Target, a tail assembly chaperone from Carnobacterium (possibly one domain of it): MLELNTGSKTFEVKFNLKALMKVNSEFSNIENGKSNDDGASVAYVQLLTGNDKTLVDVIKLCANPKVSESEVEQAIENYVEGNSDNEEAYKEFFNLIIEEFKNSRFFGKKAKDIQAQMTKQKEMILAQDPQTEKSKEKLDSMEYILTLMKQEK

Starting design, a 94-residue minibinder: DDDDDRRRRRQRRIQLFIRLFFFALRVESLMEKAASGDDGAESEAQSLIGYVEDYIANLSSRASSAEVAEEFKEDAEEVLEELYELLAEIRELA

This is the structural model for those sequences.
Amino acid sequence: MLELNTGSKTFEVKFNLKALMKVNSEFSNIENGKSNDDGASVAYVQLLTGNDKTLVDVIKLCANPKVSESEVEQAIENYVEGNSDNEEAYKEFFNLIIEEFKNSRFFGKKAKDIQAQMTKQKEMILAQDPQTEKSKEKLDSMEYILTLMKQEK
Amino acid sequence: DDDDDRRRRRQRRIQLFIRLFFFALRVESLMEKAASGDDGAESEAQSLIGYVEDYIANLSSRASSAEVAEEFKEDAEEVLEELYELLAEIRELA
């Protein structure tokens, strides 16, 4: 379990079913009053690619007890400052959150599903001949993201 | 300095690609529904047209700002071309 500290309070970051519902609602597009249920997959890809706002939002939505956005920001800062001899402390913190996401029984399925979907789409583009400049650019982005998905540490 | 600029541009391109990727996934799902005879495919196509058009309008507005980097403008125009292609595909189902 990942526990964070704002200096005045402590909270856990829990990737449970309640959190999954919040993340899906926050990051999904809504059509005709229905969520598309893709929000956790969007959040995952944004975390992998280093989106700072997504990091803060996901932690806030997974926090127990509830915390504010500014409390999440302070907790991250405290973590990094507490590891001030490590120049990679923020990157390593990002990776801790991604690992908790991937190891969750609820969020981990979303991570596996989006990896499979991106792999399928990459294979479809590679089957096209000849490749266009747009196809090559998409492949570059896909390969980068898939590499990040397959990293274990 | 040049390495920092290349890194920022790559990050922006990845963020634009992420959005395009998720739209493309929805179009693929919609096409499978239509091919299988799902009754809801036409209605979903109409909704998706609206979402894509809204994103096109937002991205076009951001790319037209006098304050944006020329590189963002170029990257955004490439993504806009892809979005119009997706939109044409969706419109054939609606």

The site is largely helical. Binder helix 1 lays I14, F17, I18, F21 and F22 across target residues including V42, V45, T49, I114, M118 and Y144. Helix 2 reaches the target's I30–E31 loop, and acidic residues on helix 3 face the target's K134 and K138. All structures and binding effects here are inferred by computation, not observed.

Binding under F17Y+I18V is predicted to be impaired. In helix 1, F17 lies against the target's K138, S141, M142 and I145, whereas the tyrosine keeps only K138. The shorter V18 holds the target's V45 but no longer reaches T49. Both changes thin the packing, so either could be responsible.

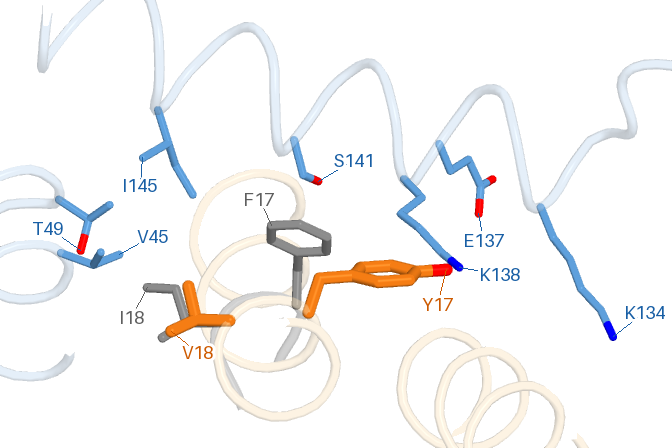
F17Y+I18V near the target's V45, T49, K138 and I145, with old side chains gray, new ones orange and target residues blue. Dashes in these pictures mark polar contacts in a single prediction; only those that persist from model to model count as bonds in the text.

Against the working design, still the starting sequence, F22I+R26Y+E28D loses on predicted affinity. I22 gives up the ring's contacts with the target's V42 and V45 and picks up D38. The salt bridges from R26 to the target's E31 and from E28 to its K120 disappear, and the binder shifts on the site.

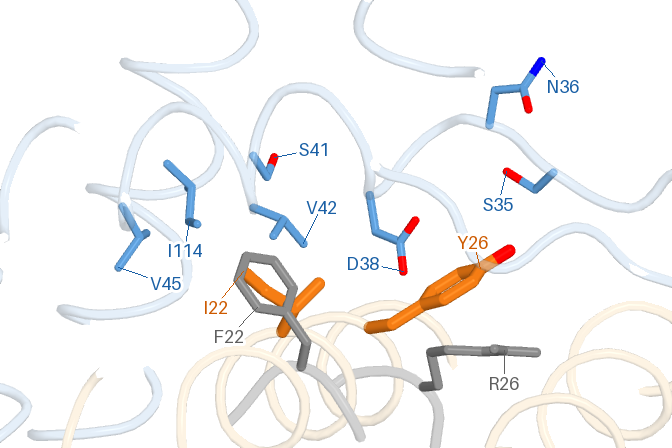
F22I+R26Y with the target's D38, S41, V42, V45 and I114.

The short version for R13H+E81K: likely worse binding. H13 touches the target's E137 and hydrogen-bonds to S141, but lacks arginine's salt bridge to E137. In helix 3, K81 replaces an acid paired with the target's K134 and finds no lasting partner. Losing these charge pairs plausibly explains the result.

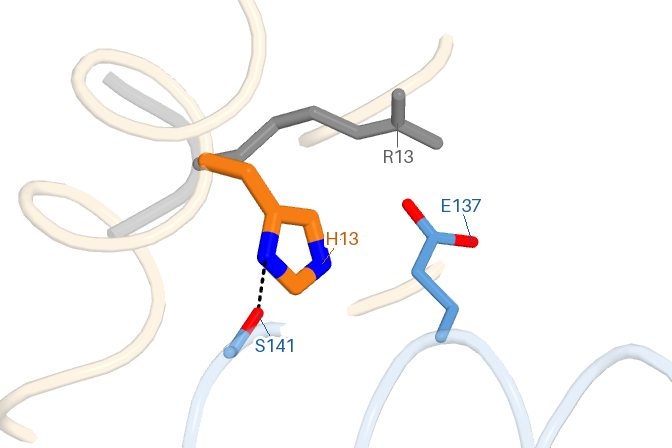
R13H beside the target's E137 and S141.

In the modelled complex, R13L+Q15L+Y51L binds far less favorably than the working design. Leucine cannot supply R13's salt bridge to the target's E137, Q15's hydrogen bond to T49, or Y51's bond to the E31 backbone. No reliable placement emerges, so the new contacts are unknown.

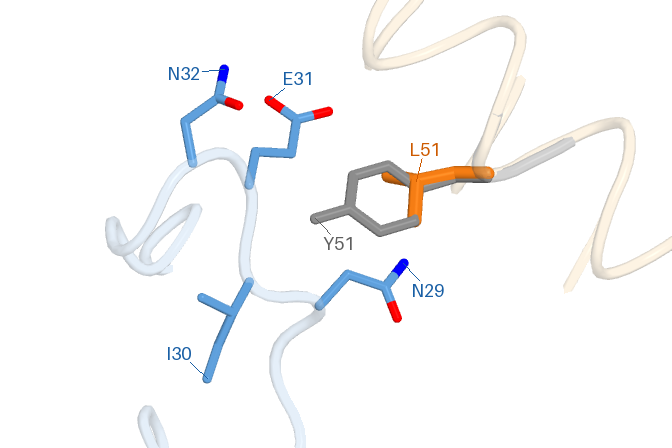
Y51L, laid onto the earlier design's pose, by target residues N29 to N32.

Next is I18V+L48Y+Y51F, predicted to be a looser binder than the working design. In helix 2, Y48 rests on the target's E31, which leucine only grazed. F51, lacking the hydroxyl, loses the bond to that residue's backbone, along with the contact with I30. V18 again falls short of the target's T49, hinting that isoleucine's extra carbon is useful.

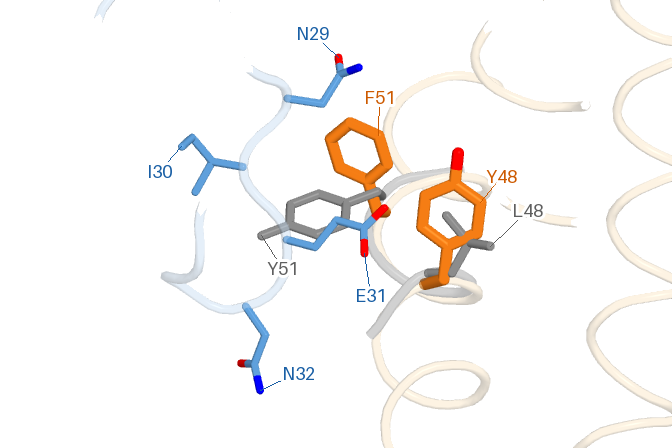
Y51F+L48Y along target residues N29 to N32.

I read I14Y+G40D as a gain for predicted binding. Y14 keeps isoleucine's contacts with the target's T49 and Y144 and adds S141, a partly polar surface that may suit a large ring with a hydroxyl. Position 40 in helix 2 has no lasting target contact before or after. Tyrosine is the likelier contributor, though it is not tested alone. This variant becomes the working design.

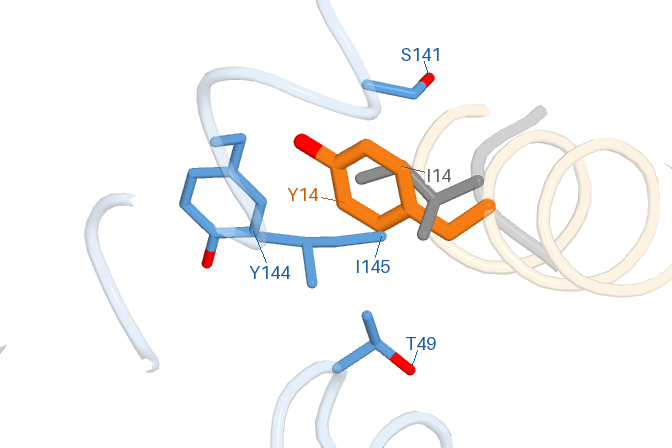
I14Y among the target's T49, S141, Y144 and I145.

Binding under F17Y+F22D is predicted to be severely impaired, and the binder has no dependable pose. In the working design, F17 touches the target's K138, and F22 covers S41, V42 and I114. A charged aspartate is probably a poor fit for that mostly nonpolar patch, although F17Y may share the cost.

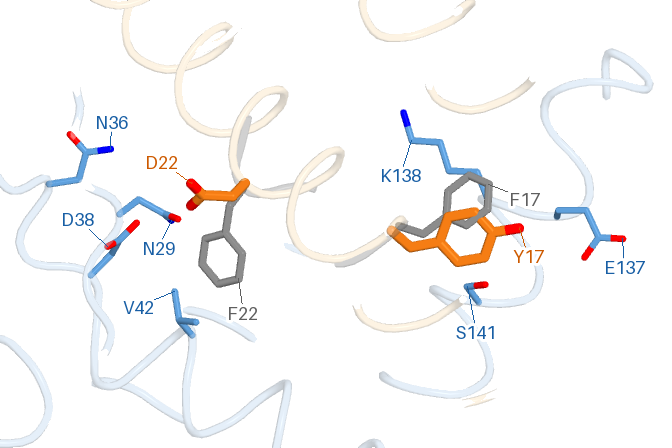
F22D+F17Y, laid onto the earlier design's pose, near the target's D38, V42, K138 and S141.

Against the working design, R26K+E28F+Y51T loses on computed affinity. K26 retains the salt bridge to the target's E31 but not arginine's packing. F28 trades the bridge to the target's K120 for contact with M124. The small T51 touches the target's E31 but loses tyrosine's packing and backbone hydrogen bond at I30, so the hold on this loop looks lighter.

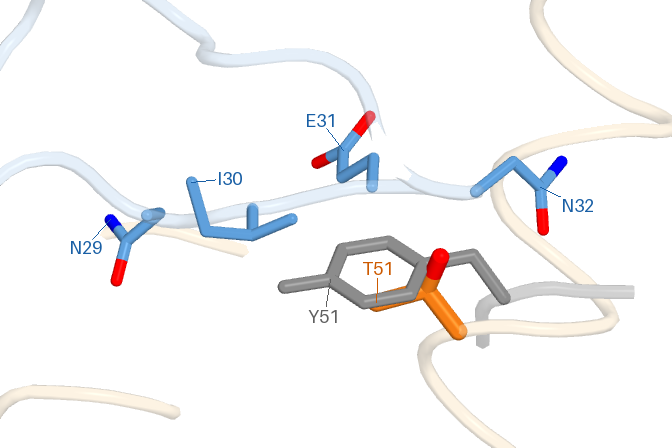
Y51T beside the target's N29, I30, E31 and N32.

The short version for Q11L+A24V+E28Q: likely much worse binding. Beforehand, Q11 only brushes the target's T49 and G50, A24 brushes Q121, and E28 pairs with K120. Glutamine removes that charge pair, but with no trustworthy pose for the variant, the contacts cannot explain so large a drop.

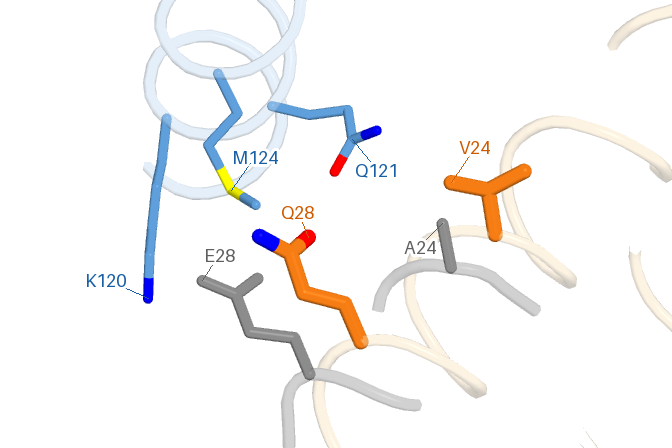
E28Q+A24V near the target's K120, Q121 and M124.

In the modelled complex, R26M+E28Q+E85V binds far less favorably than the working design. Each change neutralizes a salt-bridging residue. M26 moves from the target's E31 to I30, Q28 moves from K120 to M124, and V85 in helix 3 lets go of K134. The binder's E81 takes up that lysine, apparently without making up the deficit.

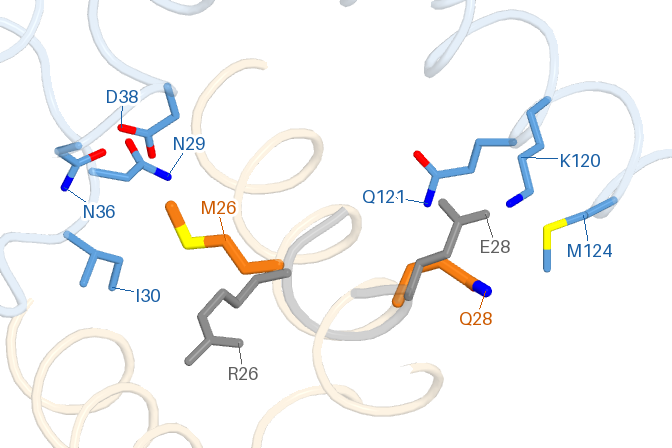
E28Q+R26M with the target's I30, K120, Q121 and M124.

Next is F17K+F21I+S47T, expected to bind more loosely than the working design. F21 spans the target's I114, Q117, M118 and Q121, while I21 touches only S141 in a shifted pose. K17 leaves the target's K138, perhaps repelled by it, and T47 in helix 2 loses serine's hydrogen bonding to N32. The aromatic rings may help hold helix 1 in register.

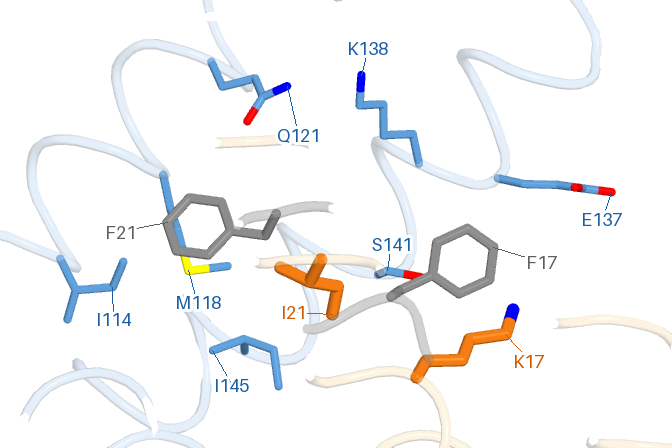
F21I+F17K with the target's I114, M118, Q121, K138 and S141.

I read R19H+R26Y+E78L as a large loss for predicted binding. H19 drops arginine's hydrogen bond to the target's N29 and only skims I30. Y26 lies against the target's N32 instead of pairing with E31, and L78 loses a marginal contact with E137. R26Y has now appeared in two weaker variants, which suggests that the arginine matters without isolating it.

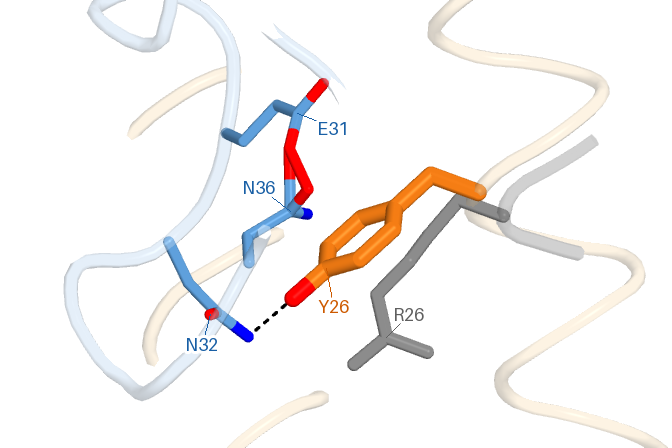
R26Y near the target's E31, N32 and N36.

Binding under Q11L+R19Q+E28Q is predicted to be improved. L11 settles on the target's T49 and Y144, giving nonpolar contact where glutamine hardly reached the surface. Q19 preserves the hydrogen bond to the target's N29, and Q28 exchanges the K120 bridge for packing on M124, so that bridge seems dispensable. Q11L+E28Q fared very differently alongside A24V, and the contacts do not say why. All three changes enter the working design.

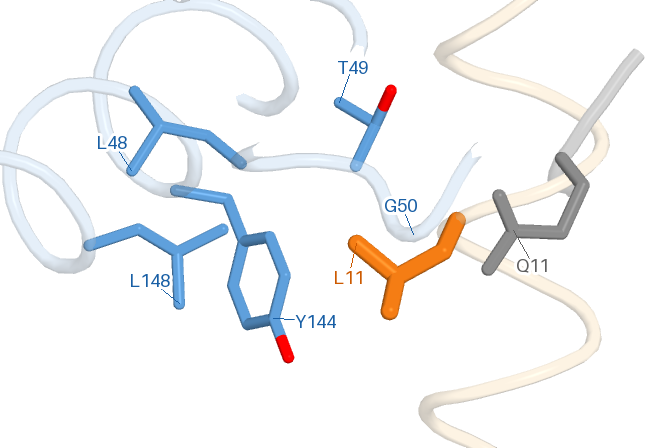
Q11L by the target's T49, G50 and Y144.

Against this working design, L20D+A24V+E89L wins on predicted affinity. L20 had no stable partner, whereas D20 forms a salt bridge with the target's K138. V24 packs against the target's Q121, which alanine scarcely reached, and position 89 in helix 3 still makes no lasting contact. Either new interaction could account for the gain, and all three changes are kept. The working design now contains all of Q11L+A24V+E28Q, so that set's earlier result evidently depends on the surrounding sequence.

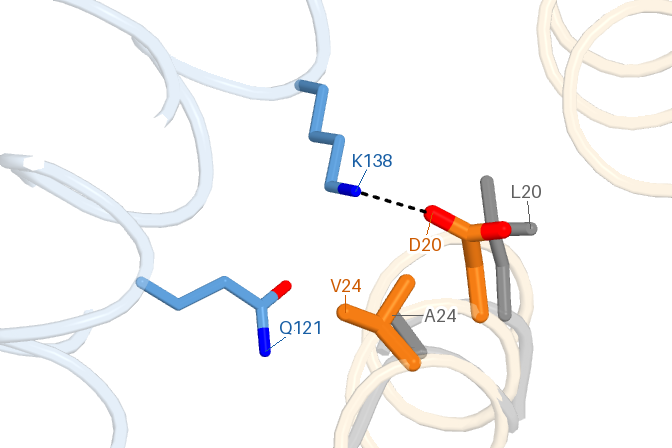
A24V+L20D with the target's Q121 and K138.

The short version for V79I+E82R+E85S: likely much worse binding. E82 pairs with the target's K138, and arginine puts a positive charge beside that lysine instead. S85 loses the bridge to the target's K134, while position 79 has no steady contact either way. The binder's F17 gains nonpolar contacts, but these apparently do not offset the poorer charge match.

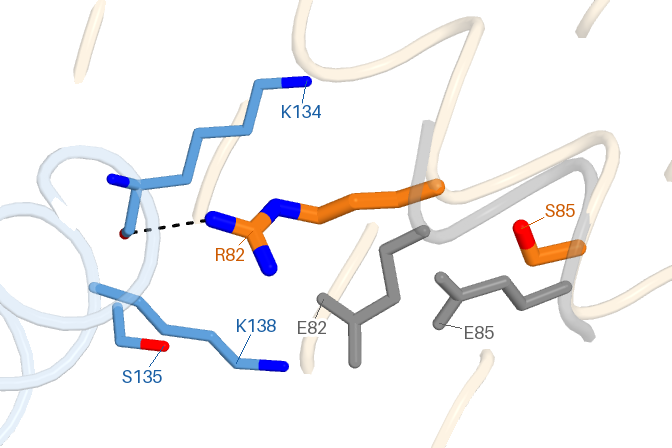
E82R+E85S near the target's K134, S135 and K138.

In the modelled complex, Y55F+E82R+E85S binds far less favorably than the working design. The bridges to the target's K138 and K134 vanish again, and neither R82 nor S85 finds a partner. Position 55 in helix 2 has no lasting contact with either ring. Two variants with different third changes now point to E82R+E85S as the cause, though they cannot separate its halves.

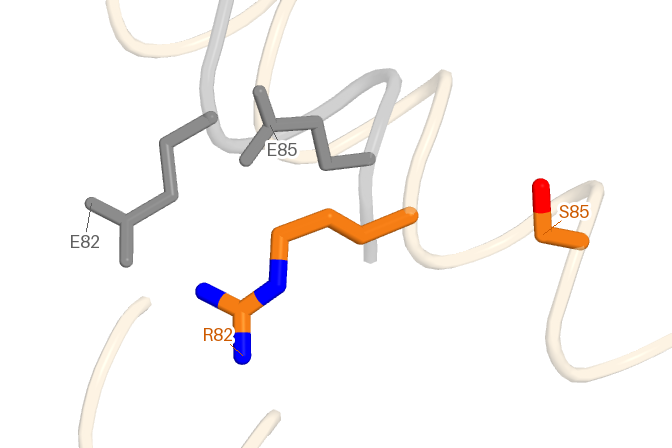
E82R+E85S, with the old binder laid onto the new pose and no target residue close enough to draw.

The best design overall carries Q11L+I14Y+R19Q+L20D+A24V+E28Q+G40D+E89L. It is predicted to bind far better than the start, with a confidently modelled interface.

Final sequence: DDDDDRRRRRLRRYQLFIQDFFFVLRVQSLMEKAASGDDDAESEAQSLIGYVEDYIANLSSRASSAEVAEEFKEDAEEVLEELYELLALIRELA

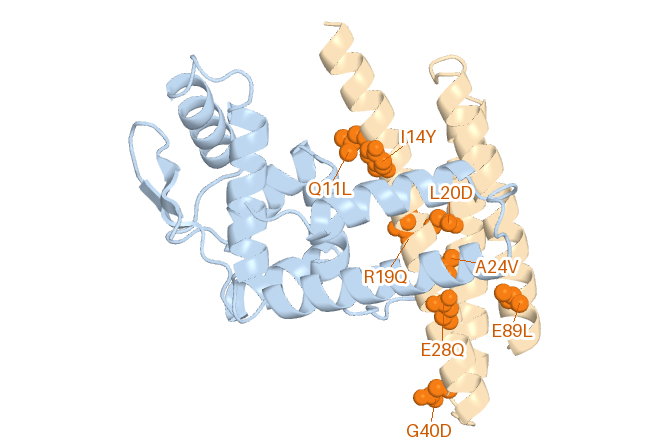
The whole final complex, with the target pale blue, the binder pale orange and side chains that differ from the start as orange spheres.

For this target, the predictions favor large hydrophobic side chains along binder helix 1. Y14 and I18 cover the target's T49, with Y14 extending to S141 and Y144, and I18 to V45. F17 lies along the target's E137, K138 and S141, F21 spans I114 to Q121, and F22 covers V42, V45 and I114. Leucine at 11 and valine at 24 fit the margins in the right sequence context.

Around this core, the predictions favor matched charges and hydrogen bonds. The binder's R13 and R26 meet the target's E137 and E31, while its D20 and E82 meet K138 and its E85 meets K134. Q19 and Y51 hydrogen-bond to the target's N29, and binder position 28 need not be charged.

The models argue against shrinking or charging the hydrophobic core, replacing F17, R26 or Y51 with the residues tried, and removing the helix 3 acids or putting positive charges near the target's lysines. Every variant combines several changes, so these preferences are firmer as a pattern than for any single residue.